Researcher: This site on MntR, a bacterial transcriptional regulator, mixes greasy helical surfaces with charged side chains and exposed loop backbone. A binder has to cover the former without stranding the polar groups.

The target sequence is: MEDVWKQFEENNITHSAAHHILAVKDLRESRGYARVTDVAKYLNITTGSASTNLKNLKNKGLVIEDDNRFLALSTEGRSLAEAVLLRKQLFFQFLIDVLGVSPEQAEIDACKTEHLISGETAGKLQKFLSQFKQAA

The starting minibinder, of 83 residues, is: QTVEELIEEAKKYGRLAGEALRKSGKFSDDFREMFDEYNLLFSMIEAAYNKGVGKGLSEEALDIYSAALRDVIFFRKAVLALQ

A model of the two together, with the target as the first chain:
């Protein structure tokens, strides 16, 4: 019972965790820095909510905070962000190419589901979409 | 297991997990959101499968649908294990 959930948690992240990691990445790339209040504004959530989520990510070693209160992704955090972003891009393309979903709706739906699939499913999807585009 | 069998298994566990979530107060809001997110994932895969039925689904497409359905089922079983 506990082993099943522990195994699930080790292989998955929450929607909130994924979005906070991607927000830190995007903010640093776009403006050169990210603070808790910047993340809160970016995600349209309260500063308290962002602070709690970012504290959890710091405790997991995914986010680092420097002496100036600037946030960054650790090596593990950056790897996870890249995996989540790839899965989001794959789902976005799948929704458009296979299901015919509008780009606007596909962005919403991909954002809600990118963190749910396993690495195996992501790998199969990536292979399929590369072949799908080639055949098209 | 065929994709059709996995769809039916996912539906079964979706009903059971949904009932467990409604009956228990121990599941967090984040967890309940994750249940809803997996429901969306399931609907996407079922729609893709149904759209492809009759047109000849490739083995690659069936592999994806099977893998994603197993991800959905795994989560739903985890809900039941925690109740």

How do they meet?

Modeller: The binder lays its second and third helices against the target. Every structure and binding outcome here is a computer prediction, not a measurement. Each round is compared with the working design, the best so far.

Researcher: The first round is I64F, in the binder's third helix. How does it fare?

Modeller: It underperforms badly in silico and is dropped. I64 rests against target K124, L125 and F128, whereas the variant cannot be placed reliably. The ring may be hard to accommodate in this design, but there are no new contacts to confirm that.

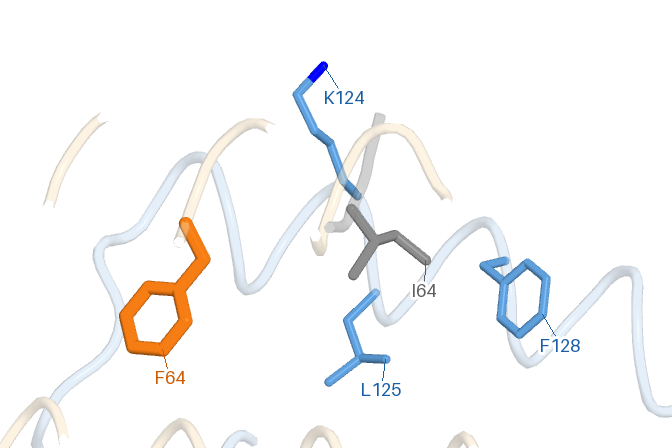
I64F is overlaid on the earlier pose, with the old side chain gray, the new one orange, and target K124, L125 and F128 blue. Throughout, dashed lines are the polar contacts of just the one model drawn; the text follows the consensus of the predictions, so the two can differ.

Researcher: What about L41K, in the second helix?

Modeller: That is predicted to be very harmful, so leucine stays. L41 nestles among target F91, L116 and I117, and with lysine no dependable complex emerges. Burying a charge among those nonpolar residues is probably too costly.

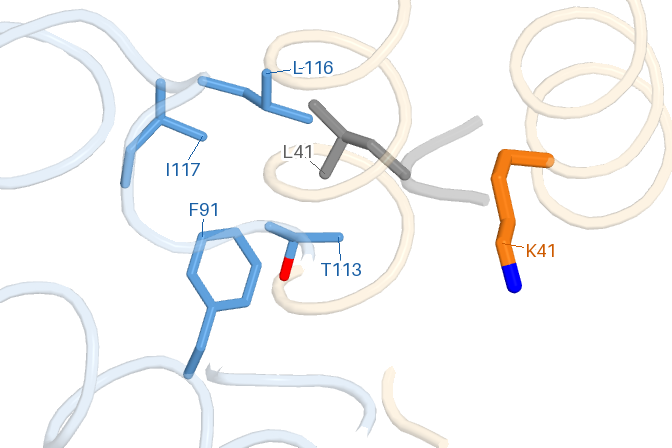
L41K is overlaid on the earlier pose beside target F91, T113, L116 and I117.

Researcher: And M44L, a turn along that helix?

Modeller: It outperforms the start by a wide margin in silico and becomes the working design. Methionine touches target L95 and T113. Leucine keeps L95, gives up T113 and adds F91, L99 and D109, while binder A78 gains target F8. The compact, branched side chain seems to fit this largely hydrophobic patch better.

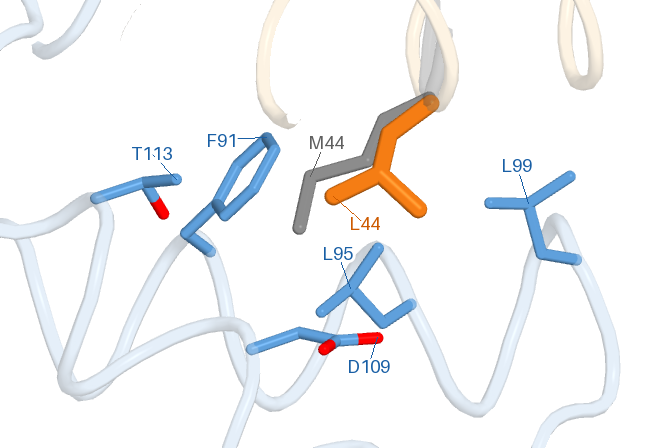
M44L is shown with target F91, L95, L99, D109 and T113.

Researcher: With that in place, what does L40N do?

Modeller: The prediction is severe harm, and the change is discarded. L40 lies against target D109, K112 and T113, and the asparagine variant has no trustworthy placement. Even polar residues have nonpolar carbons, which leucine probably covers better than a small amide can.

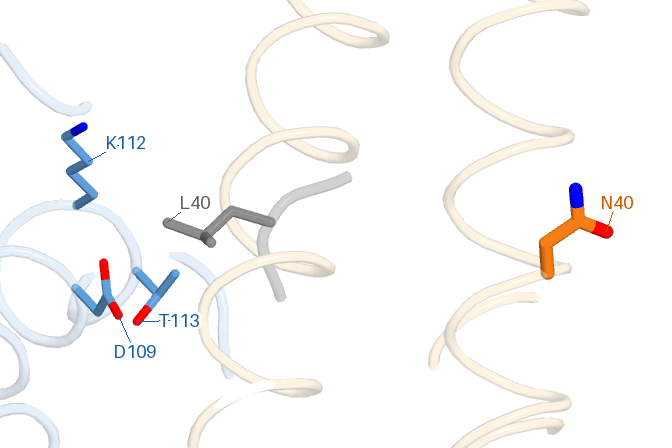
L40N is overlaid on the earlier pose near target D109, K112 and T113.

Researcher: How does K51M compare?

Modeller: It underperforms in silico, so lysine remains. Late in the second helix, K51 hydrogen-bonds to the backbone of target V98 and L99. Methionine touches L99 but cannot donate those bonds, which likely explains the setback. Binder L44 also loses target D109.

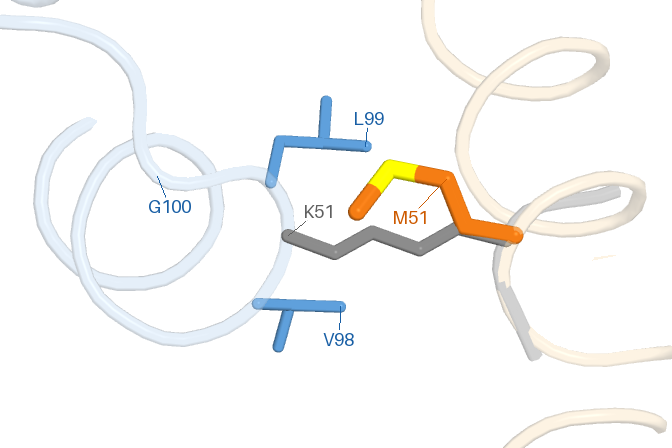
K51M appears beside target V98, L99 and G100.

Researcher: What happens with L41I?

Modeller: It falls far behind the working design in silico and is set aside. Isoleucine keeps target L116 and picks up T113, but loses F91 and I117. Elsewhere, binder M34 gains target L116, and binder L44 loses target D109. Branching nearer the backbone apparently puts the bulk in the wrong place, so hydrophobicity alone seems insufficient here.

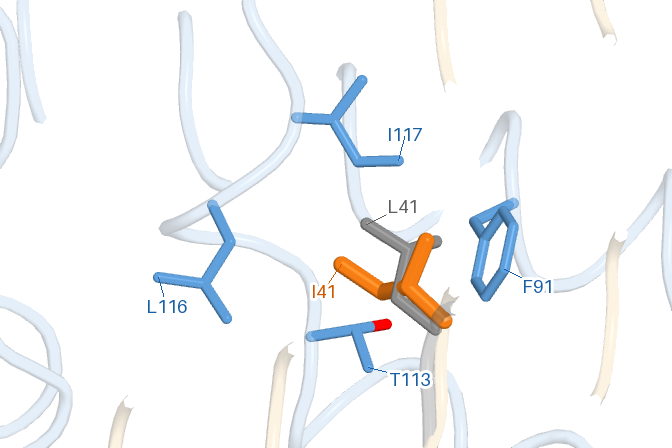
L41I is drawn with target F91, T113, L116 and I117.

Researcher: And A78I, toward the end of the third helix?

Modeller: It is predicted to be harmful, and alanine is kept. A78 meets target W5 and F8, and isoleucine adds V4. However, binder Y38 loses a hydrogen bond to target N12, and binder F74 loses target Q7. The extra bulk may nudge the target's first helix away.

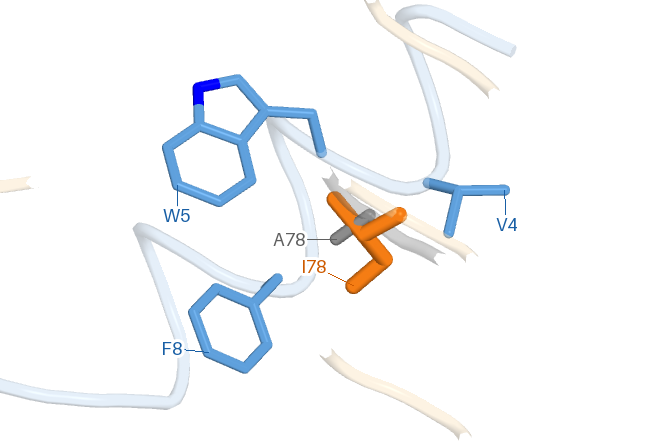
A78I is shown against target V4, W5 and F8.

Researcher: What comes of L40M?

Modeller: This variant underperforms heavily in silico, leaving leucine in place. Methionine still reaches target K112 and T113, but neither it nor binder L44 touches target D109. A flexible, unbranched chain may fill the space less well, though the contacts only partly explain so large a drop.

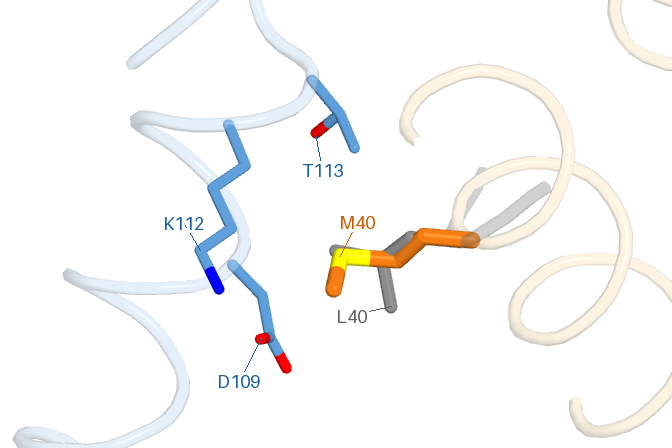
L40M appears with target D109, K112 and T113.

Researcher: How about D71M, midway along the third helix?

Modeller: Harmful, according to the prediction, so it is not adopted. D71 hydrogen-bonds to target S118, including its backbone, and to T121. Methionine merely leans on target I117 and S118. Binder Y38 and A67 also lose hydrogen bonds to target L116 and T121, respectively, and binder L41 loses target I117. Greasy contact seems a poor substitute for that polar network.

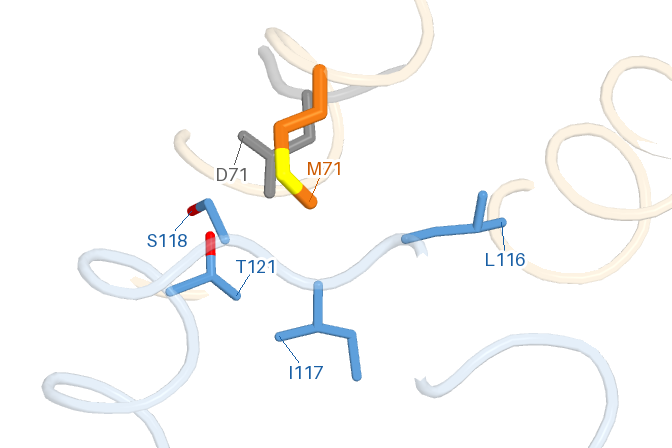
D71M is drawn beside target L116, I117, S118 and T121.

Researcher: What is the result for F74K?

Modeller: It underperforms in silico, and phenylalanine stays. The ring covers target V4, Q7 and F8, while lysine only grazes F8 and N11. Binder A78 loses target W5 too. Reduced coverage of the target's first helix may be the cost in this particular design.

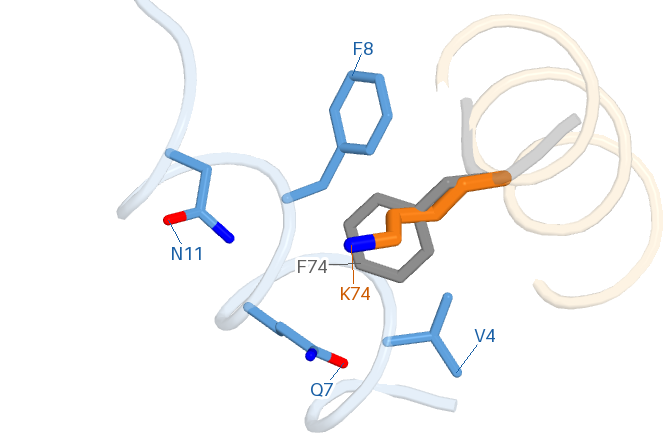
F74K is shown with target V4, Q7, F8 and N11.

Researcher: And D71Q?

Modeller: That change is predicted to be harmful and is left out. Glutamine preserves the hydrogen bonds to target S118 and T121 and adds one to the L116 backbone. Yet binder Y38 loses its own bond to that backbone, and binder M34 and E37 lose target T14 and L116, respectively. The longer side chain may gain its bond at its neighbours' expense.

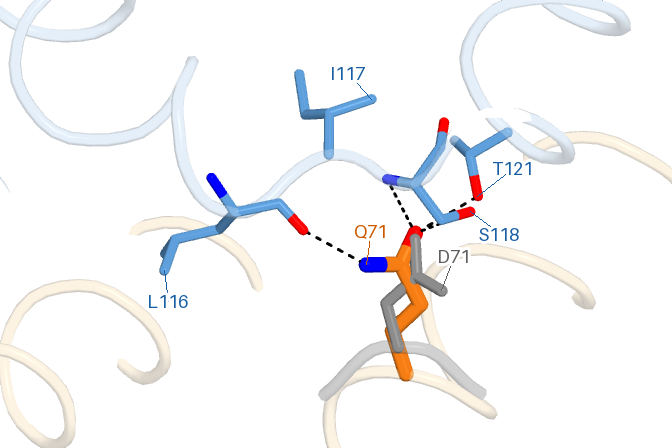
D71Q appears among target L116, I117, S118 and T121.

Researcher: What does A47L do in the second helix?

Modeller: In silico it underperforms, so the working design is unchanged. Alanine hardly reaches target L99, and leucine makes fuller contact, while binder L44 loses target D109. Those contacts offer no clear explanation.

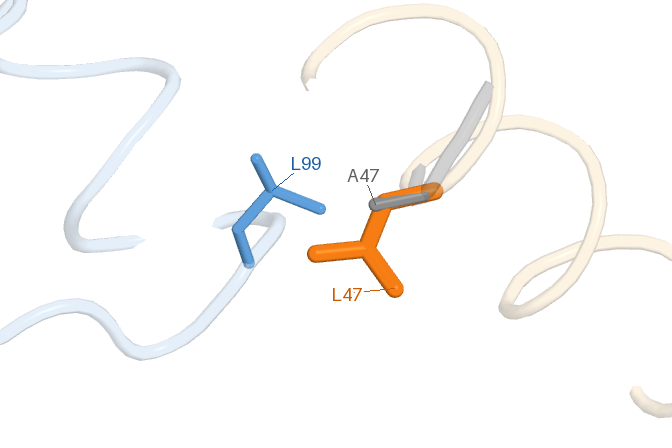
A47L is drawn next to target L99.

Researcher: How does I64F fare on the current working design?

Modeller: Here it is predicted to be helpful, and it is carried forward with M44L. Phenylalanine retains target K124, L125 and F128 and adds F94 and T121. Binder E60 and Y65 gain target K127 and F128, respectively. In exchange, binder R70 loses its salt bridge to target E120, and binder A67 and L44 lose target K124 and D109, so that D109 contact is evidently dispensable.

Only M44L separates this variant from the first round's. Perhaps leucine seats the binder so that the ring fits.

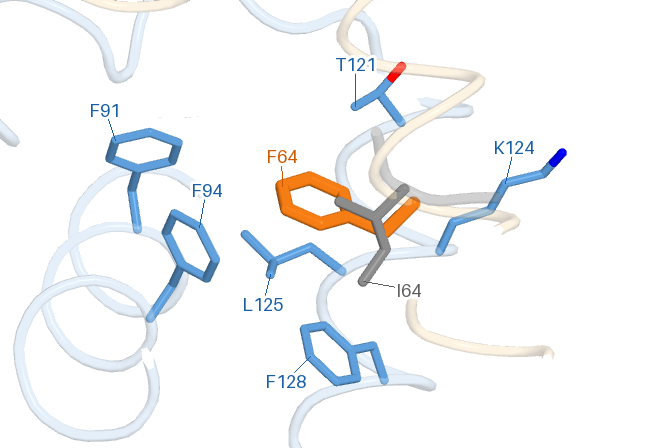
I64F is shown with target F91, F94, T121, K124, L125 and F128.

Researcher: What about L40F?

Modeller: It is predicted to be harmless but no improvement, so leucine is retained. The ring meets the same target residues, D109, K112 and T113. Binder I45 loses target F94, and binder K51 loses its bond to the target's L99 backbone. Unlike methionine, phenylalanine preserves leucine's coverage, which may be why it is tolerated.

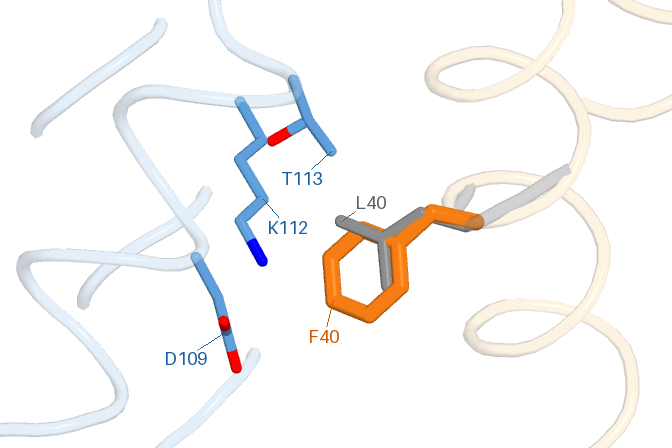
L40F appears against target D109, K112 and T113.

Researcher: And F74K on this design?

Modeller: The two run about level in silico, and F74 stays. Lysine gives up target V4, Q7 and F8 and just brushes N11, while binder A81 loses target M1. The same change was harmful before I64F, so better packing around position 64 may make this ring less necessary.

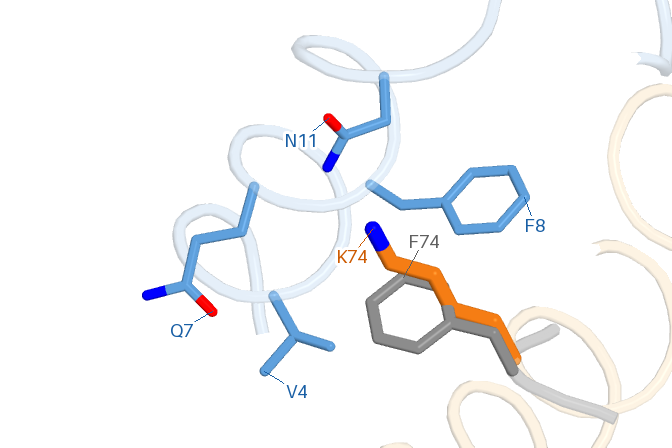
F74K is drawn near target V4, Q7, F8 and N11.

Researcher: How does E60F, early in the third helix, turn out?

Modeller: It makes essentially no predicted difference and is not kept. Both side chains lie against target K127, F128 and Q131. The ring finds no new partner, suggesting that this position is fairly indifferent to the swap.

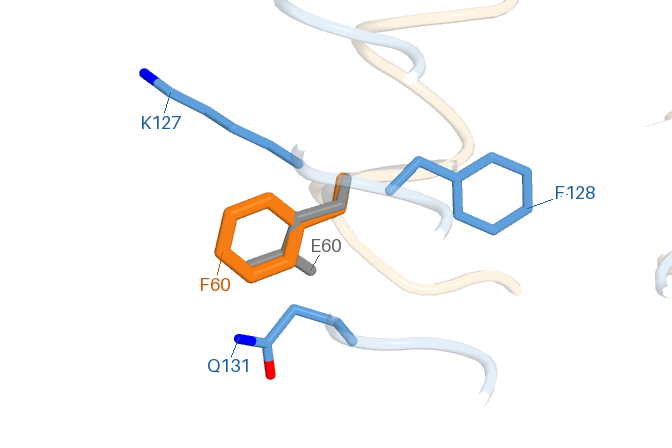
E60F is shown beside target K127, F128 and Q131.

Researcher: Which design is best overall?

Modeller: The one carrying M44L/I64F, which far outperforms the start in silico and has a confidently predicted interface.

Its sequence is: QTVEELIEEAKKYGRLAGEALRKSGKFSDDFREMFDEYNLLFSLIEAAYNKGVGKGLSEEALDFYSAALRDVIFFRKAVLALQ

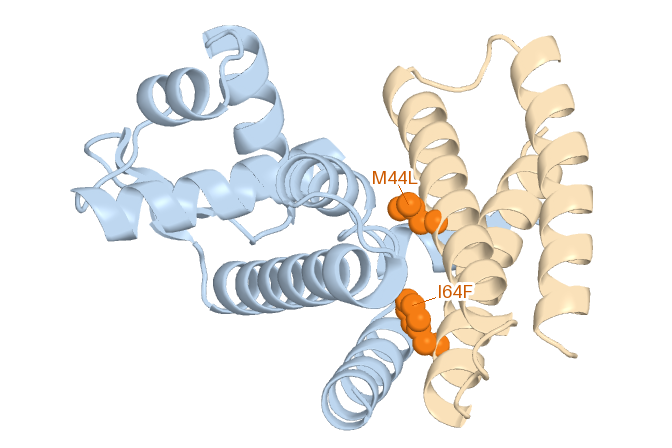
The whole complex shows the target in pale blue and the binder in pale orange, with M44L/I64F as orange spheres.

Researcher: So what does this target want from a binder?

Modeller: The predictions favor a closely fitted hydrophobic core. That means binder L41 against target F91, L116 and I117, and binder L44 against target F91, L95 and L99. With L44 present, they favor binder F64 against target F94, L125 and F128. Binder position 40 suits leucine or phenylalanine.

They also favor polar anchors: binder D71 bonded to target S118 and T121, and binder K51 to the backbone of target V98 and L99. Binder position 60 accepts glutamate or phenylalanine, and 74 tolerates lysine once F64 is present.

On the binder, they argue against lysine or isoleucine at 41, asparagine or methionine at 40, methionine at either anchor, glutamine at 71, and the bulkier replacements tried for A47 and A78. Each side chain is best judged alongside the rest of the design, since the same change can fare differently as its surroundings shift.